Designing a nanobody against an Actinomycetes ankyrin repeat protein

The nanobody covers a patch of helices and adjoining loops on its target, an ankyrin repeat domain-containing protein from Actinomycetes. This surface mixes acidic side chains and arginines with aliphatic residues and exposed backbone.

Target sequence: MSDDDLRKLRAQAADGDQDAVDQLVELAGERGDFDELRRLADEGSSDAVDVLVELAGERGDKDELRRLAEAGSSDAADVLAELEDSE

Starting nanobody sequence: QVQLVETGGGLVQAGGSLRLSCATSGFTSNLFIAGWYRQAPGKERELVASINNAGTTNYADSVKGRFTISRDNAKNTISLEMNSLKPDDTAVYYCNIRRYSGDDSDNWGQGTQVTVSS

Predicted structure:
Amino acid sequence: MSDDDLRKLRAQAADGDQDAVDQLVELAGERGDFDELRRLADEGSSDAVDVLVELAGERGDKDELRRLAEAGSSDAADVLAELEDSE
Amino acid sequence: QVQLVETGGGLVQAGGSLRLSCATSGFTSNLFIAGWYRQAPGKERELVASINNAGTTNYADSVKGRFTISRDNAKNTISLEMNSLKPDDTAVYYCNIRRYSGDDSDNWGQGTQVTVSS
Repeated sequence: MSDDDLRKLRAQAADGDQDAVDQLVELAGERGDFDELRRLADEGSSDAVDVLVELAGERGDKDELRRLAEAGSSDAADVLAELEDSE
Repeated sequence: QVQLVETGGGLVQAGGSLRLSCATSGFTSNLFIAGWYRQAPGKERELVASINNAGTTNYADSVKGRFTISRDNAKNTISLEMNSLKPDDTAVYYCNIRRYSGDDSDNWGQGTQVTVSS
């Protein structure tokens, strides 16, 4: 994807285009771009939260999972509990 | 633009009740922890109660059993029901919202005064 294509996609997402948001989440997930995923989650994307939980779980990133769980992600709480049980 | 507006403060006799309300606007996600804090003159601001998006609550020991925090995401409102009020509860009460990313640690309202007379 070109830089110009990415710029257009972000502009569409900022306008509330859900397909654009979904594509941004997919790209950020493929690239492991936590900064982008966090921004998308704070902008209301539940898919971004799902991807954050998945990636943090795969990496064993308990601090990320704890922040998500403290804010109220039950999936993050479940994944964090699984990681803590396997220690 | 993020805004937090506290209402419901006032003067009440010891043993009485008040309900504080925090109207929130400018947030696009419900993934945050919301809290009520209080600050009496000459003291540091202290957490009174918090509630997250899953409904999980925490309370200061001094208010357990007397105060109830609640959250209505559809109405963008965080509430604190205060029962069995004591003079020691006298303070300015502040609403705070913190998103999980930590970027909004300074989201505070202007505060509402609660005064409990003996």

All structures are computed, and every binding outcome is a prediction drawn from a modelled interface, not a measurement. Numbering is sequential along each chain and follows no antibody scheme. Each design is made from the running best, initially the starting nanobody, and compared with it.

1. Q: I would be grateful to learn whether the L31Y variant is expected to keep, gain or lose binding to the target.
A: It is expected to lose binding. The binder's Leu31, in CDR1, rests against target Val49, Ala71, Gly72 and Ser73. Tyrosine cannot be placed reliably, and its larger, hydroxyl-bearing ring may suit this mostly nonpolar spot poorly. Leu31 stays.

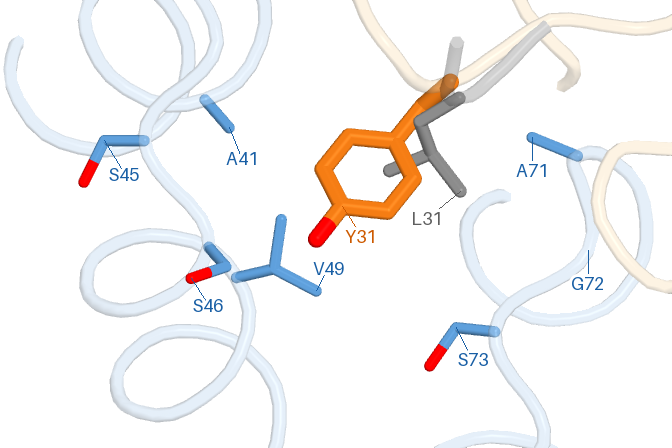
L31Y laid onto the earlier pose, with the old side chain gray, the new one orange and target residues, including Val49, Ala71, Gly72 and Ser73, blue. Only one of the repeated predictions is pictured each time, with dashes for its possible hydrogen bonds; the discussion ignores those that don't recur across predictions.

2. Q: Does Y100L+S101E compromise predicted recognition of the target?
A: No, predicted recognition improves. In CDR3, Tyr100 lay against target Arg38, Leu52, Arg67 and Leu68 and hydrogen-bonded to Glu64. Leu100 meets target Arg38, Asp42 and Leu68, while its backbone bonds to Asp42 and Arg67. Glu101 trades serine's side-chain bond to target Asp42 for a backbone one and forms a salt bridge with Arg39, although its charge sits near Asp42. Binder Thr28 loses some contact with target Asp42 and Glu43. Better backbone anchoring may explain the gain, but neither change can be credited alone. Both carry forward.

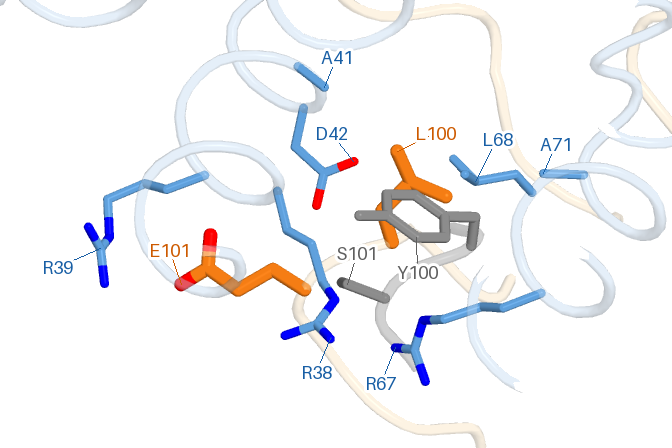
Y100L+S101E beside target Arg38, Arg39, Asp42, Arg67 and Leu68.

3. Q: Is the R99S variant predicted to strengthen or weaken binding to the target?
A: It is predicted to weaken it greatly. Arg99, in CDR3, leans on target Asp42, and its backbone bonds to target Arg67. The serine variant has no trustworthy pose. Losing a long, positive side chain beside an acidic surface is a plausible cause, and Arg99 stays.

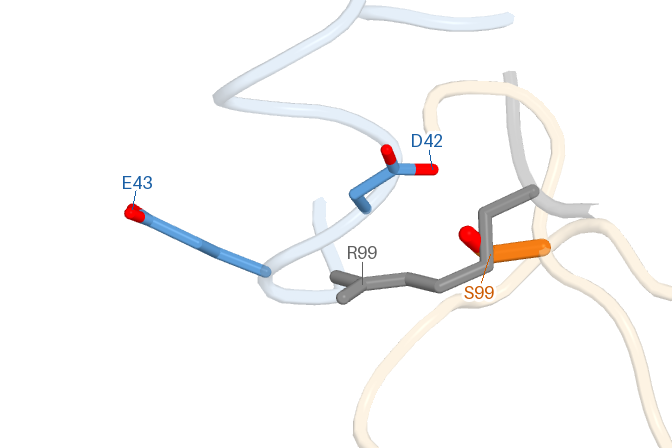
R99S beside target Asp42 and Glu43.

4. Q: Can you tell me, please, whether predicted binding gets worse or better with the N52F variant?
A: Much worse, most likely. Asn52, in CDR2, hydrogen-bonds to the backbone of target Ala69 and Glu70 and touches Ala71 and Gly72. Phenylalanine's placement is uncertain, but its ring cannot supply those bonds and may crowd the end of the helix. The change is dropped.

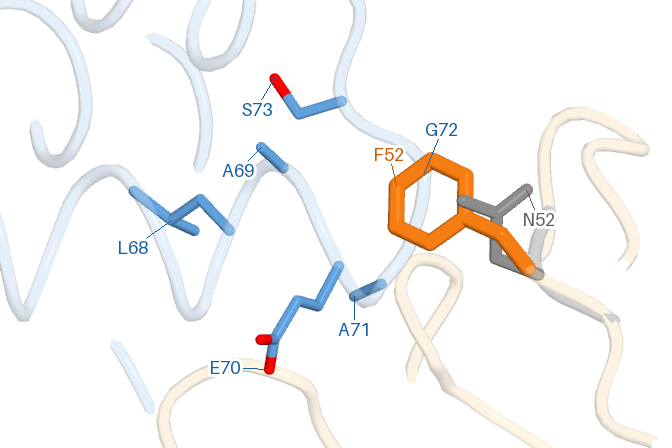
N52F laid onto the earlier pose, near target Ala69, Glu70, Ala71 and Gly72.

5. Q: Is the I33V variant expected to keep, gain or lose binding?
A: It is expected to gain binding. Ile33, in CDR1, only grazes target Glu70 and Ala71, and valine, shorter by a carbon, does the same. The contacts do not explain the improvement. Val33 joins the running best.

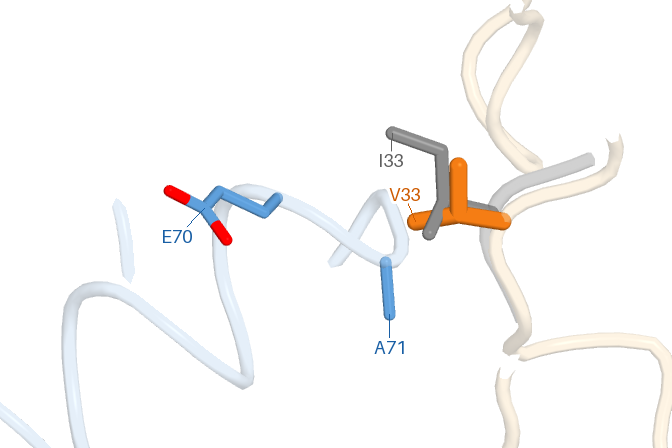
I33V beside target Glu70 and Ala71.

6. Q: Does L31Y compromise predicted recognition in this updated running best?
A: Yes, predicted recognition is severely compromised. Binder Leu31 still sits against target Val49 and the stretch from Ala71 to Ser73, and tyrosine again finds no dependable placement. The intervening changes apparently do nothing to accommodate it, so leucine remains.

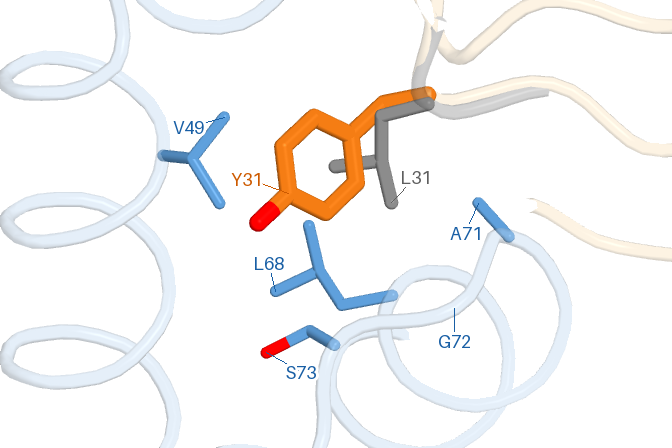
L31Y among target Val49, Leu68, Ala71, Gly72 and Ser73.

7. Q: Is the L31V variant predicted to strengthen or weaken binding?
A: It is predicted to weaken it greatly. Leucine's contacts with target Val49 and Ala71 to Ser73 give way to an uncertain pose. Valine is also nonpolar, but is shorter and branches nearer the backbone, so it may fail to span the patch. Leu31 is kept.

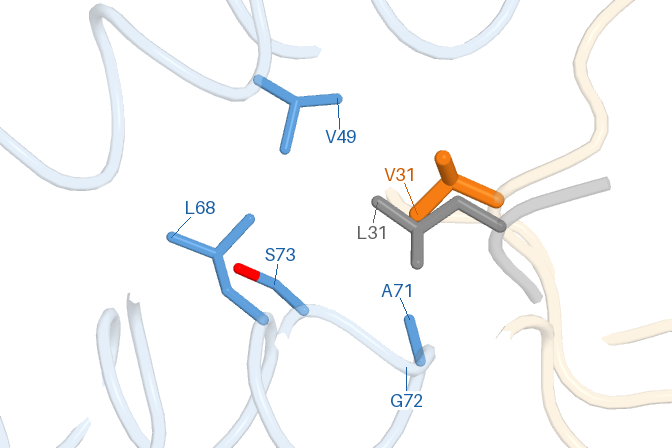
L31V among target Val49, Leu68, Ala71, Gly72 and Ser73.

8. Q: Can you tell me whether modelled binding gets worse or better with L100F?
A: Far worse, most likely. Binder Leu100 fits against target Arg38, Asp42 and Leu68, whereas phenylalanine yields no reliable arrangement. A rigid ring may disturb the loop's backbone bonds to target Asp42 and Arg67. Simple lack of room is a doubtful explanation, since tyrosine fits in the starting design. Leu100 stays.

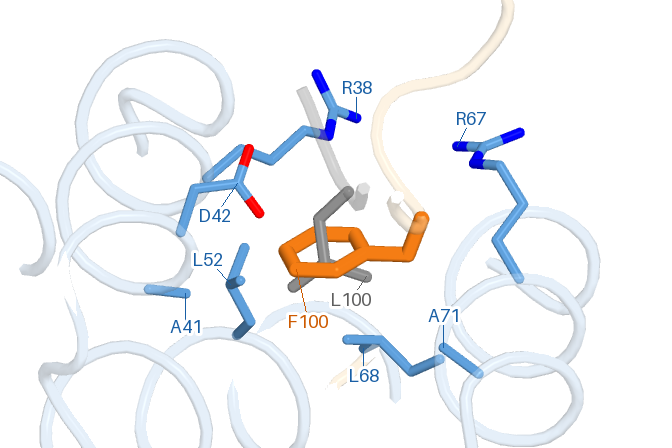
L100F near target Arg38, Asp42, Leu52, Arg67 and Leu68.

9. Q: I would be grateful to learn whether F32I+E101Y is expected to keep, gain or lose binding.
A: It is expected to lose a great deal. Binder position 32, in CDR1, only brushes target Ala71 with either side chain. Glu101 lay against target Arg38 and Arg39, while Tyr101 leaves Arg39, contacts Arg38, Asp42, Leu52 and Arg67, and hydrogen-bonds to Glu64. Binder Gly102 gains a backbone bond to target Asp42, but Leu31 loses target Gly72 and Ser73, and Asn52 loses its packing against target Glu70. The new CDR3 contacts may come at the other loops' expense, though the changes cannot be judged separately. Neither is kept.

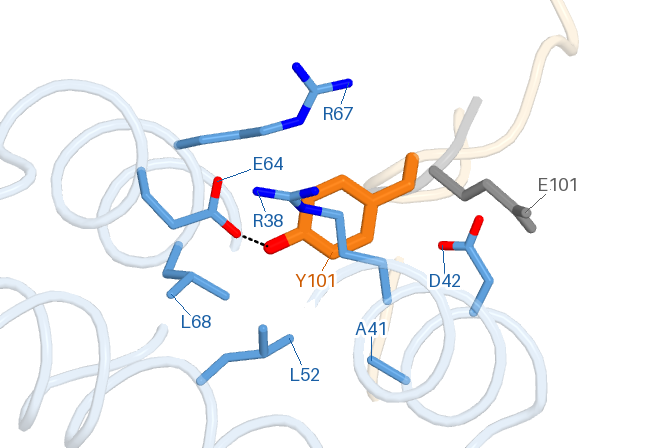
E101Y near target Arg38, Asp42, Leu52, Glu64 and Arg67.

10. Q: Does R99Q compromise predicted recognition of the target?
A: Yes, the predicted loss is large. Binder Arg99 lies against target Asp42, and the glutamine variant cannot be positioned with confidence. Glutamine is longer than serine but also neutral, so both results suggest a need for arginine's charge or full reach. Arg99 remains.

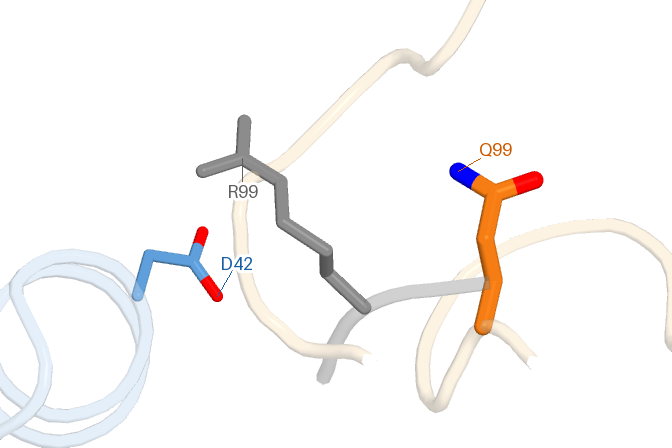
R99Q beside target Asp42.

11. Q: Is the E101S variant predicted to strengthen or weaken binding?
A: It is predicted to strengthen it. In the running best, Glu101 touches target Arg38 and Arg39, no longer shows a salt bridge, and holds its negative charge near target Asp42. Serine gives up Arg39, keeps Arg38 and the backbone bond to Asp42, and adds a side-chain bond to that aspartate. Replacing repulsion with a hydrogen bond probably helps. This return to the starting residue carries forward, and suggests that Y100L drove the gain in design 2.

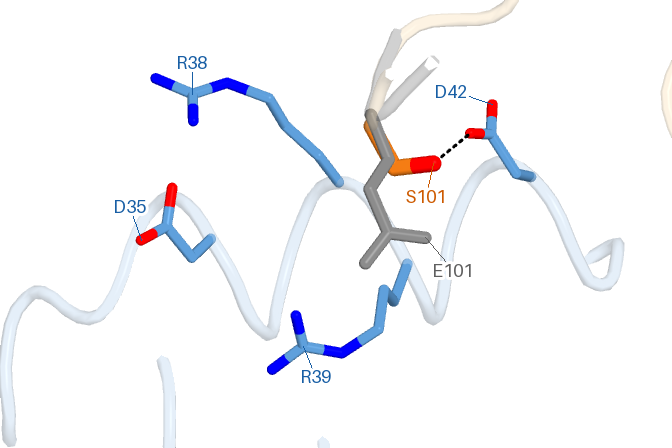
E101S beside target Asp35, Arg38, Arg39 and Asp42.

12. Q: Can you tell me, please, whether predicted binding gets worse or better with L31F?
A: Worse, most likely. Phenylalanine touches target Val49, Ala71, Gly72 and Ser73, just as leucine does. Binder Val33 gains contact with target Ala71, but binder Thr28 loses its bond to the backbone of target Asp42. The bulkier ring may nudge CDR1 out of its preferred position. Leu31 stays.

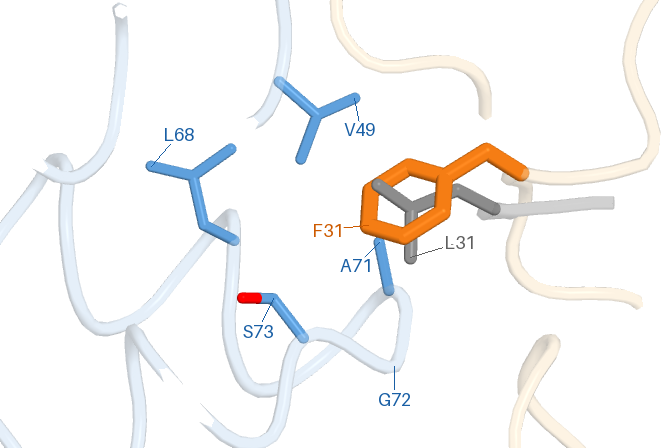
L31F among target Val49, Leu68, Ala71, Gly72 and Ser73.

13. Q: Should we expect the T28S variant to keep, gain or lose binding?
A: It is expected to bind about as well. Thr28, in CDR1, hydrogen-bonds to the backbone of target Asp42 and Glu43 and rests against Glu43. Serine keeps only the packing, which suggests that those bonds contribute little overall. The running best retains threonine.

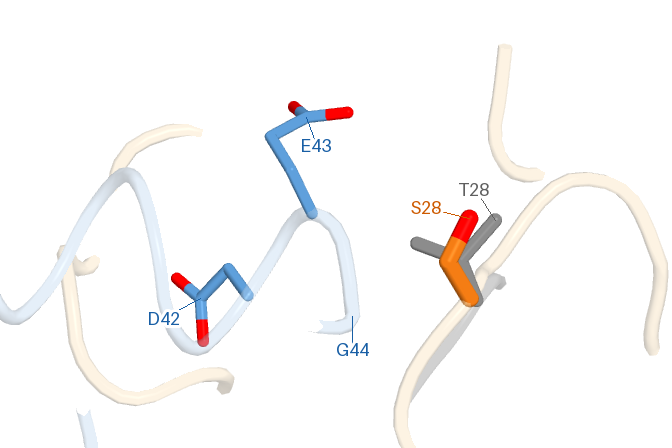
T28S beside target Asp42, Glu43 and Gly44.

14. Q: Does L100E compromise predicted recognition of the target?
A: Yes, predicted recognition suffers badly. Binder Leu100 nestles against target Arg38 and Leu68, with its backbone bonded to Asp42. Glutamate gives no credible pose. Despite the nearby arginine, it would probably put a negative charge against nonpolar atoms and close to that aspartate. The change is dropped.

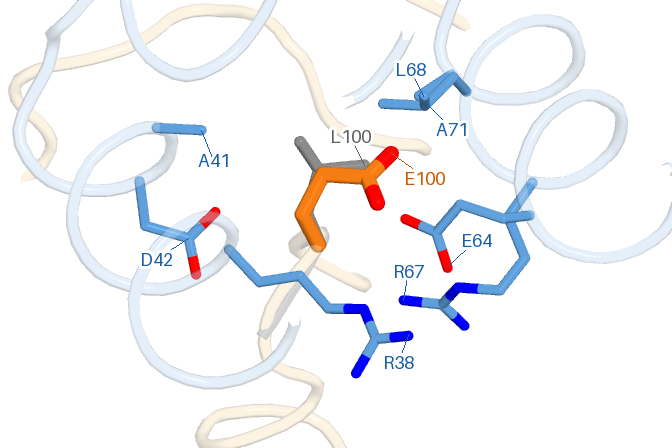
L100E near target Arg38, Asp42, Glu64, Arg67 and Leu68.

15. Q: Is the L100I variant predicted to strengthen or weaken binding?
A: It is predicted to weaken it sharply. Isoleucine preserves leucine's contacts with target Arg38 and Leu68, but the backbone bond to target Asp42 disappears. These side chains are isomers, so shape is the likely issue: branching next to the backbone may alter how CDR3 settles. Leucine is kept.

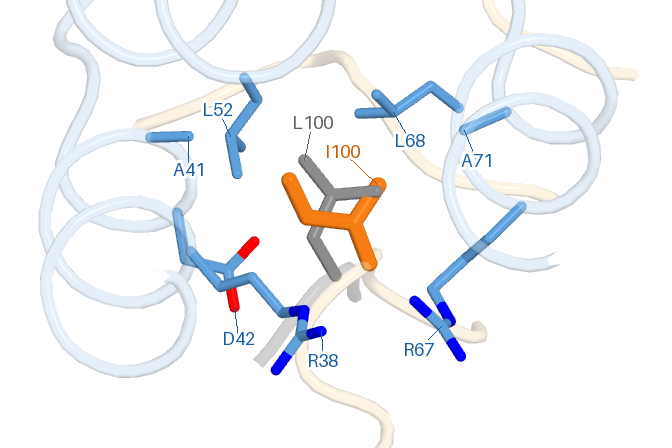
L100I near target Arg38, Asp42, Leu52 and Leu68.

16. Q: Can you tell me whether computed binding gets worse or better with N52K?
A: Much worse, most likely. Binder Asn52 bonds to the backbone of target Glu70 and lies along Glu70, Ala71 and Gly72. Lysine touches only Glu70, without a salt bridge. Binder Phe32 gains a backbone bond to target Ala71, which Leu100 now also touches, but binder Asn53 loses its backbone bond there and Ala54 parts from target Gly72. The long side chain seems to unseat CDR2. Asn52 stays.

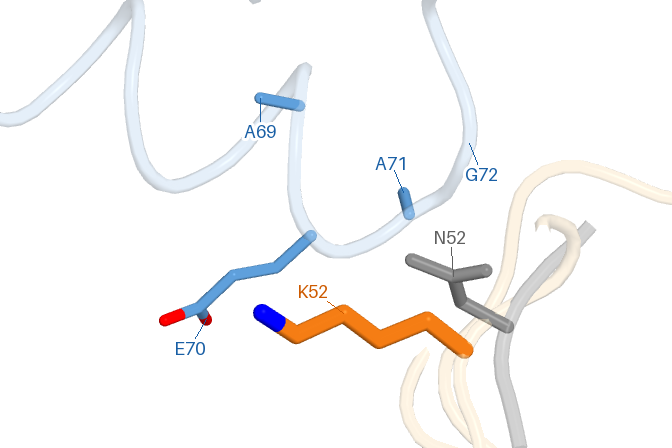
N52K beside target Ala69, Glu70, Ala71 and Gly72.

17. Q: I would be grateful to learn whether L100V is expected to keep, gain or lose binding.
A: It is expected to lose binding heavily. Like leucine, valine touches target Arg38 and Leu68 and bonds through its backbone to Asp42, so the contacts do not account for the loss. It shares isoleucine's early branching and may fill the site less snugly. Leu100 remains.

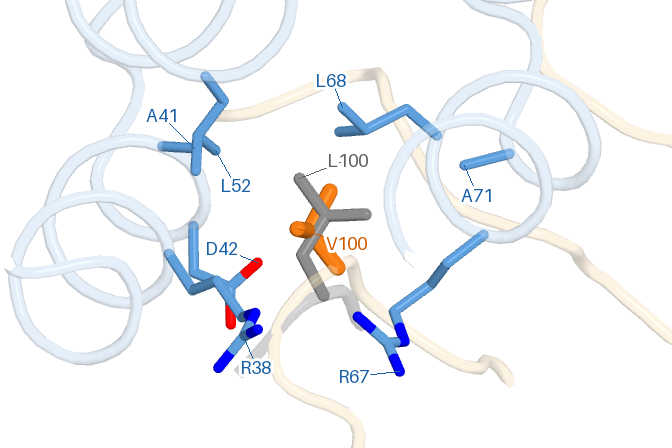
L100V near target Arg38, Asp42, Leu52 and Leu68.

18. Q: Does T28K compromise predicted recognition of the target?
A: No, predicted recognition improves. Lysine gives up threonine's bonds to the backbone of target Asp42 and Glu43, stays against Glu43 and forms a salt bridge with it. T28S suggests those bonds are dispensable, so the charge pairing plausibly supplies the gain. Lys28 carries forward.

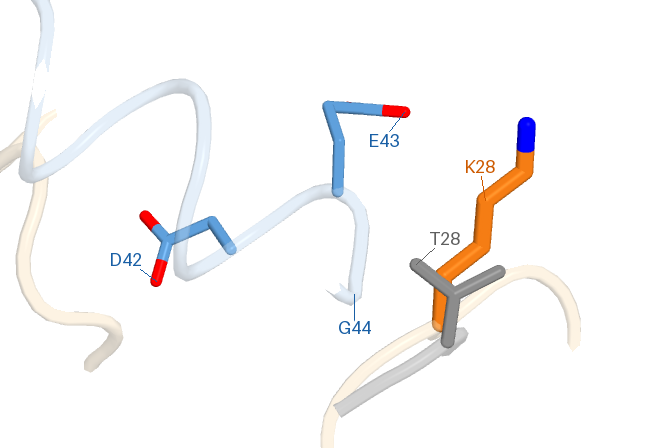
T28K beside target Asp42, Glu43 and Gly44.

The best design overall is T28K+I33V+Y100L. It is predicted to bind far better than the starting nanobody, and its interface is modelled with confidence.

Final sequence: QVQLVETGGGLVQAGGSLRLSCATSGFKSNLFVAGWYRQAPGKERELVASINNAGTTNYADSVKGRFTISRDNAKNTISLEMNSLKPDDTAVYYCNIRRLSGDDSDNWGQGTQVTVSS

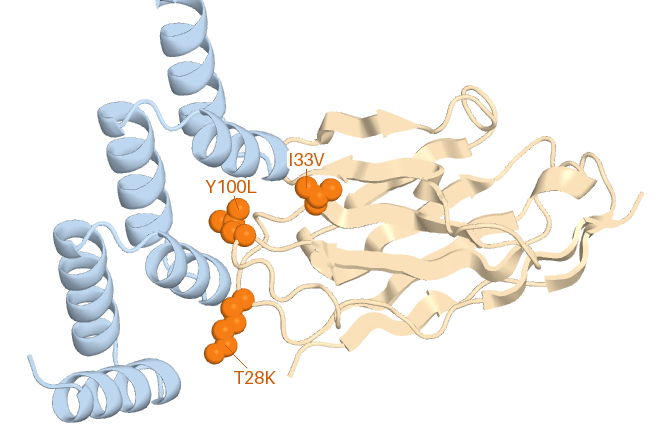
The final complex, with the target pale blue, the binder pale orange and the side chains that differ from the start as orange spheres.

In the binder's CDR3, the predictions favor leucine at position 100, set against target Arg38 and Leu68 with its backbone bonded to Asp42. Phenylalanine, glutamate, isoleucine and valine all fare much worse. Target Asp42 also appears to shape the neighboring preferences: arginine at binder position 99 over shorter neutral residues, and a small hydrogen-bonding serine at 101 over glutamate. Binder Arg98 forms a salt bridge with target Glu70 in the final model, though no change tests its value.

In CDR1, the predictions favor lysine at 28 to pair with target Glu43, leucine at 31 against target Val49 and Ala71 to Ser73, and valine over isoleucine at 33, for reasons that remain unclear. In CDR2, they favor a compact asparagine at 52 that bonds to the target's backbone at Glu70. They argue against rings or valine at 31, large side chains at 52, and new contacts in one loop that cost another loop its fit.